# Substitutions in a nanobody against UPF0235 protein A3E80_02770

The target is UPF0235 protein A3E80_02770, from unclassified Chlamydiota.

Target sequence: MRHFRGQVVIDKEDLVVKVAPNASKNEIIGWREGILCVRIKGIPEKGRVNEELIEFLADALDISKSRIEIVSGHTSRIKRLKIQEKNWRDRIK

Starting nanobody, numbered sequentially along the chain: QVQLVESGGGLVQAGGSLRLSCAASGRTSSIKATAWFRQAPGKEREFVAAVSRKDYVRYADSVKGRFTISRDNAKNTVFLQMNSLKPEDTAVYYCAATTRRGFFIMASQANYWGQGTQVTVSS

All structures and outcomes here come from computation, not from measurement.

## Mutant 1: N111->D

With N111->D in the nanobody's CDR3, predicted affinity decreases. The substitution turns a neutral amide into a negative charge, but neither side chain makes lasting contact with the target, so the contacts do not explain the loss. The starting design remains the incumbent, the best so far.

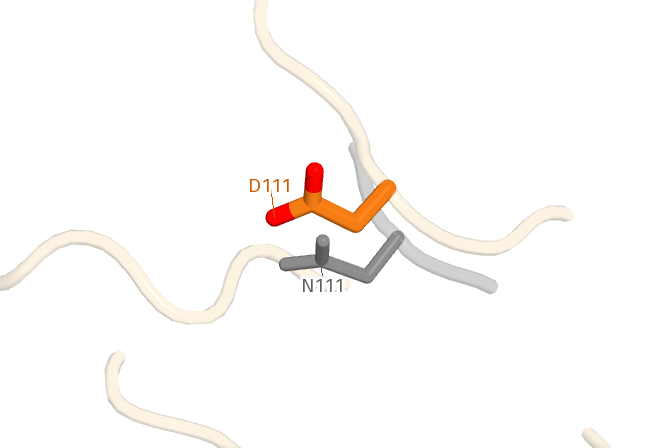
N111->D, with the old side chain gray and the new one orange; target residues, blue in close-ups, are too distant to appear here. Only one of the repeated predictions is pictured each time, with dashes for its possible hydrogen bonds; the text goes by what most predictions agree on, which may be fewer bonds.

## Mutant 2: R58->K

R58->K in CDR2 ranks far worse. R58 lies against target I28 and hydrogen-bonds to the backbone of target K93, whereas the lysine mutant cannot be placed reliably. Since lysine keeps the charge, the flat guanidinium group of arginine probably matters for its shape or hydrogen bonding.

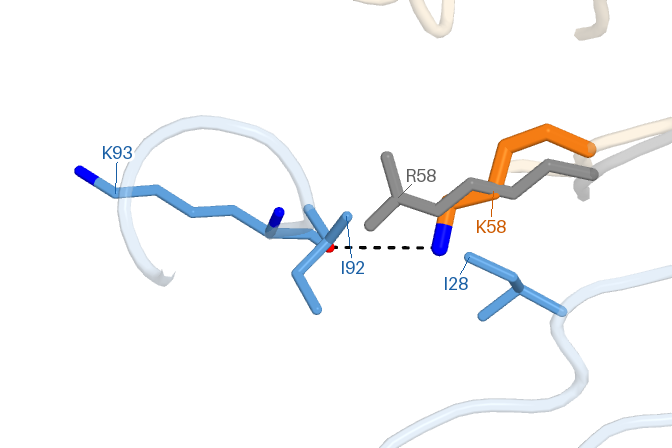
R58->K beside target I28, I92 and K93.

## Mutant 3: D55->E and Y56->N

Together, D55->E and Y56->N in CDR2 are predicted to be strongly deleterious. D55 only grazes target K25 and N26, while Y56 rests against target N26, F56 and D59. The mutant has no dependable binding mode. Losing the aromatic ring is a plausible cause, but the two effects cannot be separated.

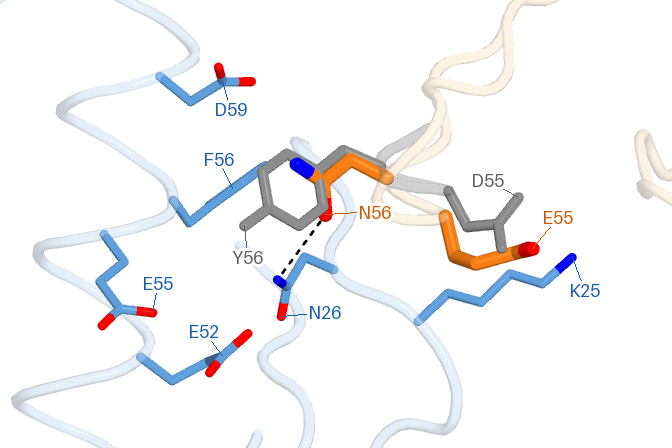
D55->E and Y56->N with target K25, N26, E52, E55, F56 and D59.

## Mutant 4: R101->Y

R101->Y in CDR3 decreases predicted affinity sharply. R101 forms salt bridges with target D59 and D62 and a hydrogen bond to the backbone of target I63. Tyrosine offers this acidic patch no positive charge, which may be why no convincing complex emerges.

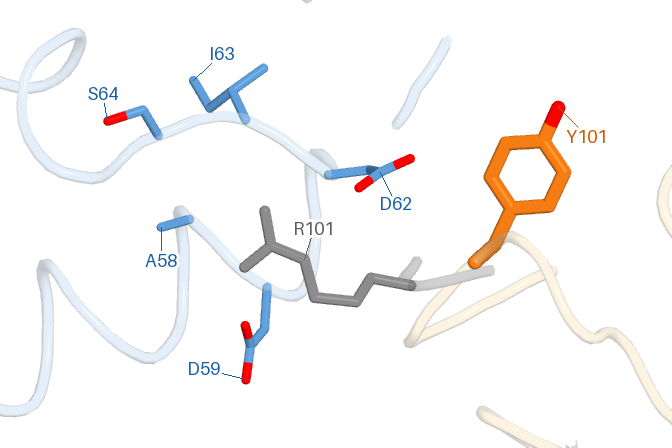
R101->Y, laid onto the incumbent's pose, near target D59, D62 and I63.

## Mutant 5: R58->Q

The CDR2 substitution R58->Q ranks much worse. Where arginine meets target I28 and K93, the shorter, neutral glutamine leaves the nanobody's placement uncertain. A polar tip is apparently no more sufficient here than lysine's charge.

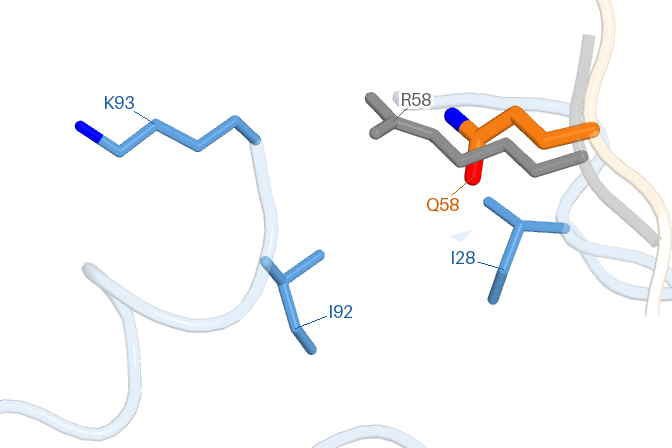
R58->Q with target I28, I92 and K93.

## Mutant 6: A110->V

With A110->V in CDR3, predicted affinity increases. Neither residue steadily touches the target, but contacts shift elsewhere. Binder F104 now settles against target I28 and I92, while binder R58 and I105 lose their contacts with target K93. The bulkier valine may act indirectly, favoring a loop shape that brings F104 onto hydrophobic surface. This mutant becomes the incumbent.

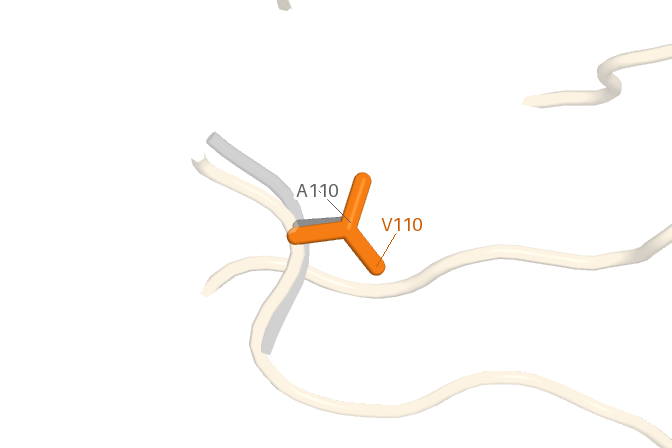
A110->V, with no target residue near enough to draw.

## Mutant 7: V57->Y

V57->Y in CDR2 is predicted to be beneficial. Tyrosine preserves valine's main-chain hydrogen bonds with target N26 and I28 and its contact with E27, and it also reaches target K25. An aromatic ring can lie along lysine's hydrocarbon stem, which may account for the gain.

Elsewhere, binder F104 picks up target A60, while target D59 loses its packing with binder K54 and its salt bridge with binder R101. Y57 is carried forward with V110.

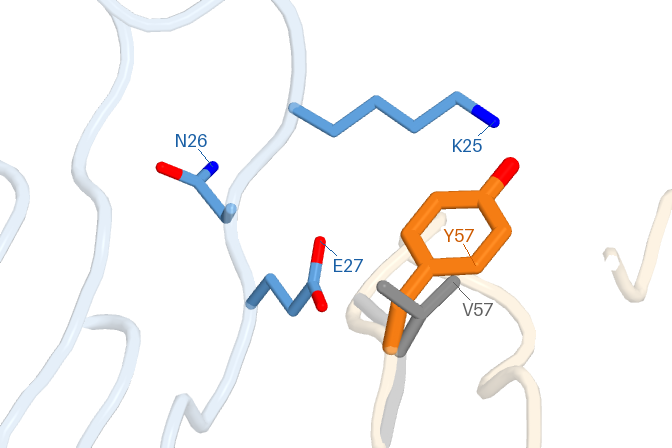
V57->Y alongside target K25, N26 and E27.

## Mutant 8: D55->P and Y57->D

Combining D55->P and Y57->D in CDR2 greatly decreases predicted affinity. In the incumbent, D55 merely brushes target N26, but Y57 covers target K25 and E27 and pairs with the target's backbone. The mutant finds no reliable position. Aspartate could be repelled by E27, and proline could distort the loop, so either may be responsible.

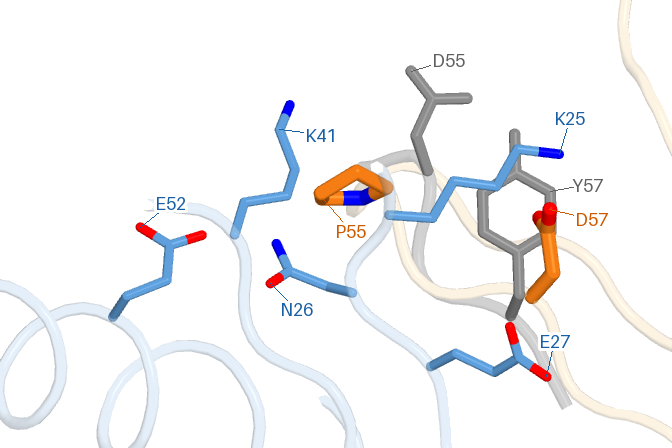
D55->P and Y57->D, overlaid on the incumbent's pose, with target K25, N26, E27, K41 and E52.

## Mutant 9: F104->D

F104->D in CDR3 is predicted to be highly deleterious. The phenyl ring sits among target I28, A60, I92 and K93, and with aspartate the complex becomes uncertain. Burying a carboxylate on this largely nonpolar surface probably costs too much in lost hydration.

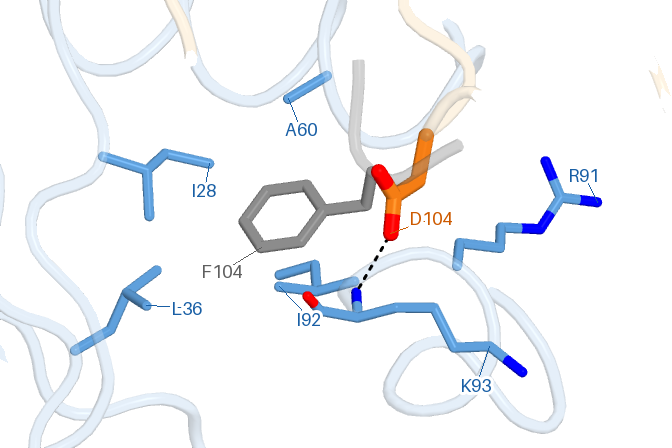
F104->D among target I28, L36, A60, R91, I92 and K93.

## Mutant 10: Y56->T and R58->F

The CDR2 pair Y56->T and R58->F ranks far worse. Y56 contacts target N26, F56 and D59, and R58 contacts target I28, but the mutant yields no trustworthy arrangement. Threonine may be too short and phenylalanine too unlike arginine, although neither is tested alone.

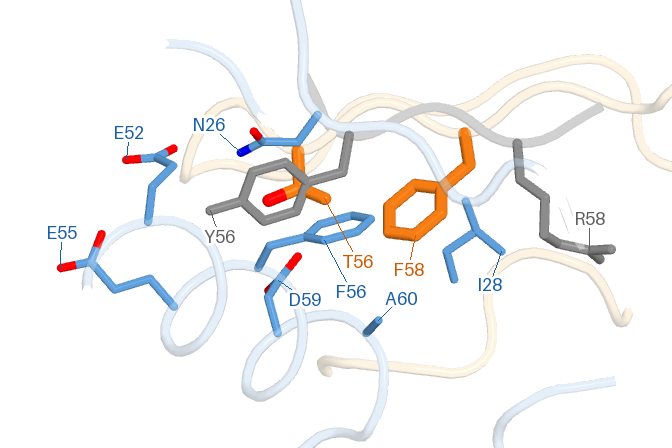
Y56->T and R58->F facing target N26, I28, F56 and D59.

## Mutant 11: A33->Q and F104->R

With A33->Q in CDR1 and F104->R in CDR3, predicted affinity decreases steeply. A33 has no persistent target contact, whereas F104 occupies the patch around target I28 and I92. No clear binding mode remains. This fits a patch that disfavors charge of either sign, though the glutamine may also contribute.

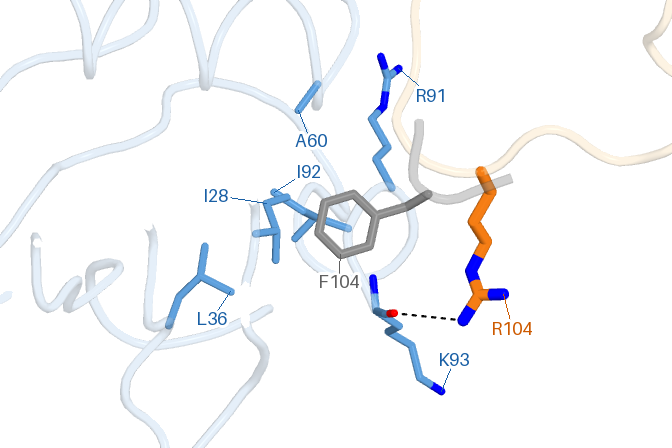
F104->R near target I28, A60, I92 and K93.

## Mutant 12: G102->K

G102->K in CDR3 ranks much worse. G102 makes a backbone-to-backbone hydrogen bond with target D59, and the lysine mutant cannot be positioned with confidence. Such a close approach may leave no room for a long side chain, or may need backbone angles that suit glycine.

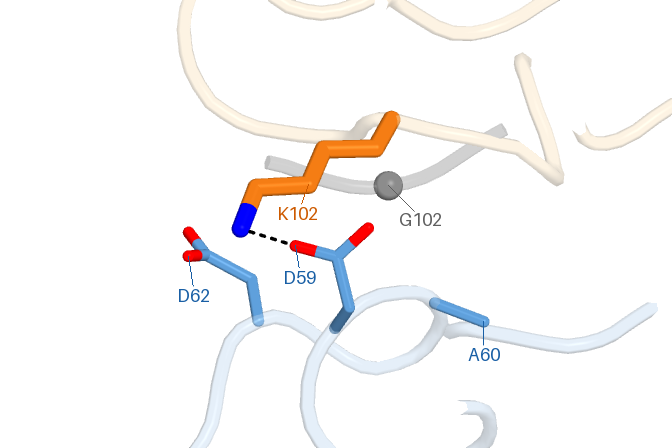
G102->K beside target D59, A60 and D62.

## Mutant 13: F103->L and M106->K

F103->L and M106->K, both in CDR3, together increase predicted affinity. F103 touches target I28, F56 and A60. The smaller leucine gives up I28, keeps the other two and adds a main-chain hydrogen bond with A60. M106 has no stable partner on the target, but K106 hydrogen-bonds to the backbone of target D90.

Binder F104 also trades target A60 for L61 and R91. The loop seems to seat itself better, though neither substitution can be credited alone. Both join the incumbent.

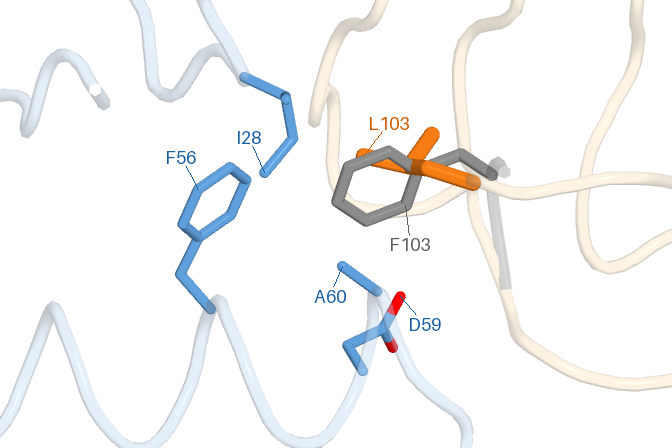
F103->L with target I28, F56, D59 and A60.

## Mutant 14: F104->M

F104->M in CDR3 is predicted to be deleterious. Methionine reaches the same target residues as phenylalanine, I28, L61, R91 and I92, but the hydrogen bond from binder K106 to target D90 disappears. A flexible chain may fill the site and steady the loop less well than a rigid ring.

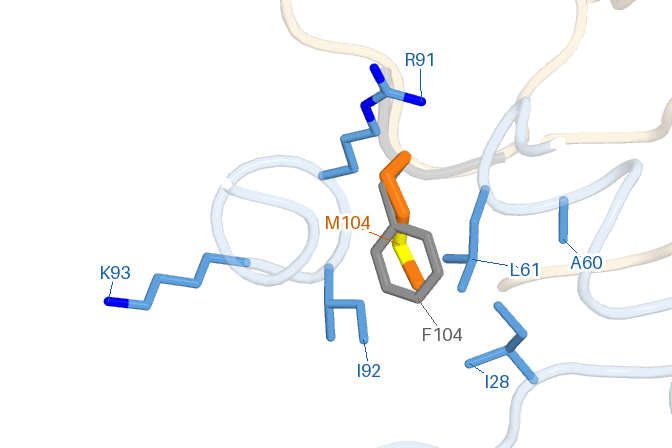
F104->M among target I28, L61, R91 and I92.

## Mutant 15: F104->V

F104->V ranks worse than the incumbent. Valine keeps target I92 and touches K93, but loses I28, L61 and R91. Binder L103 shifts from target F56 to I28, and binder K54 regains packing with target D59. Valine is suitably nonpolar but appears too short to span the patch.

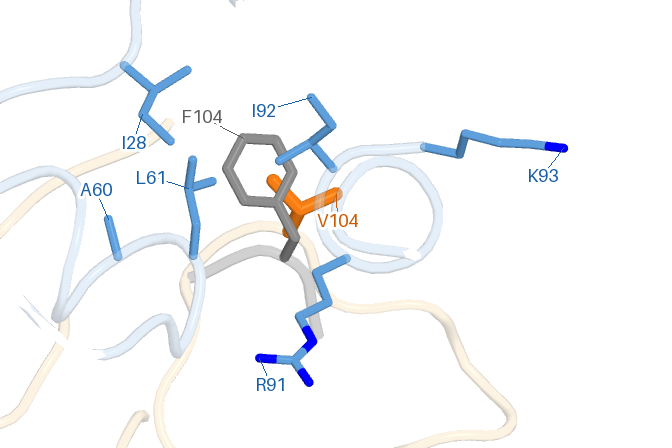
F104->V with target I28, L61, R91, I92 and K93.

## Mutant 16: R58->Y and R100->L

When R58->Y in CDR2 accompanies R100->L in CDR3, predicted affinity decreases. Tyrosine maintains the contact with target I28, suggesting that another large, flat group can sit there. Leucine only skims target D62, where R100 makes a salt bridge.

Target D59 also swaps its salt bridge from binder K54 to R101, and binder F104 regains target A60. The lost charge pair at D62 is a plausible cost, but its effect is not isolated.

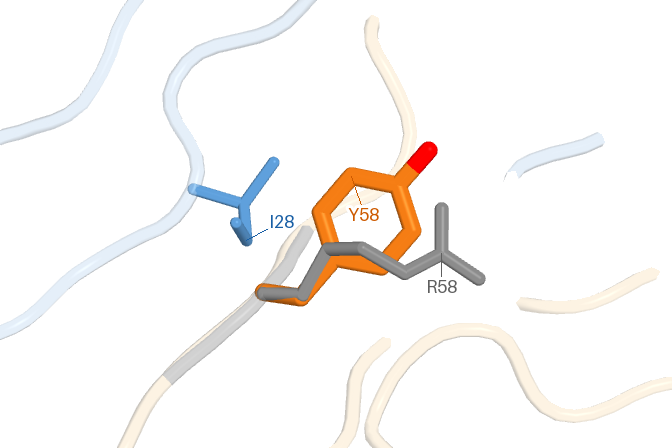
R58->Y next to target I28.

## Mutant 17: A33->T

A33->T in CDR1 is predicted to be roughly neutral. Neither alanine nor threonine consistently meets the target, which fits a small change outside the interface. The incumbent keeps A33.

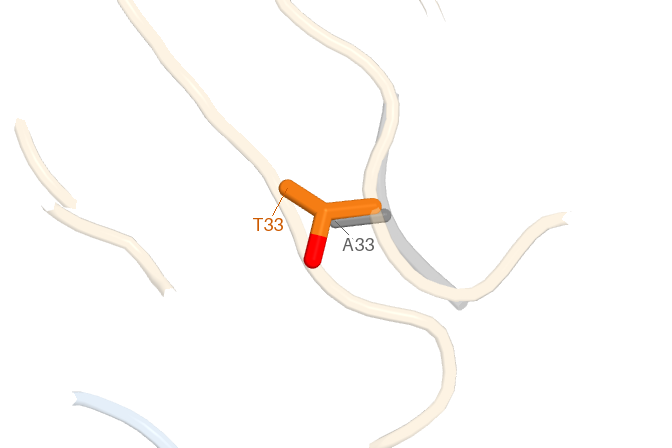
A33->T, with no target residue within drawing range.

## The resulting design

The best design is mutant 13, which carries V57->Y, F103->L, M106->K and A110->V. It ranks far better than the starting nanobody, and its interface is predicted with confidence.

Final sequence: QVQLVESGGGLVQAGGSLRLSCAASGRTSSIKATAWFRQAPGKEREFVAAVSRKDYYRYADSVKGRFTISRDNAKNTVFLQMNSLKPEDTAVYYCAATTRRGLFIKASQVNYWGQGTQVTVSS

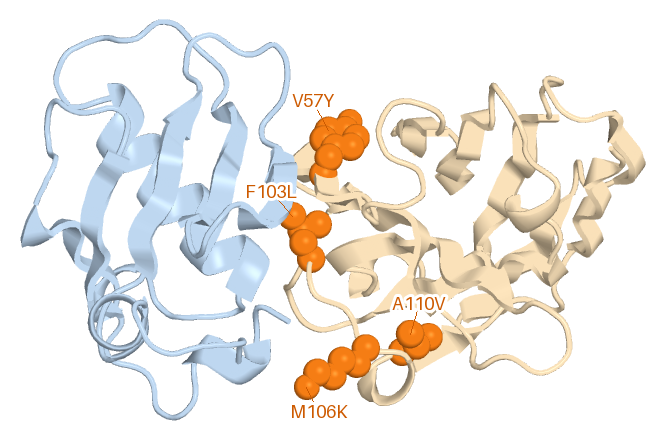
The whole final complex, with the target pale blue, the binder pale orange and side chains that differ from the start as orange spheres.

## What this target wants from a binder

Along target K25 to I29, the predictions favor backbone pairing through binder position 57, with tyrosine preferred over valine. Binder Y56, R58 and Y59 supply the surrounding packing, and framework K64 bonds to the backbone of target I29.

At the acidic target residues E55, D59 and D62, the favored design presents positive K54, R100 and R101, with G102 allowing a close backbone approach.

For the nonpolar surface of target I28, F56, A60, L61 and I92, the predictions favor an aromatic F104. They also favor L103 paired with K106, and V110, which probably helps indirectly.

The predictions argue against lysine or glutamine at binder position 58, tyrosine at 101, lysine at 102, aspartate at 111, and charged, short or flexible replacements for F104. Replacing Y56, Y57 or R100 also looks risky, although that evidence comes mainly from paired substitutions.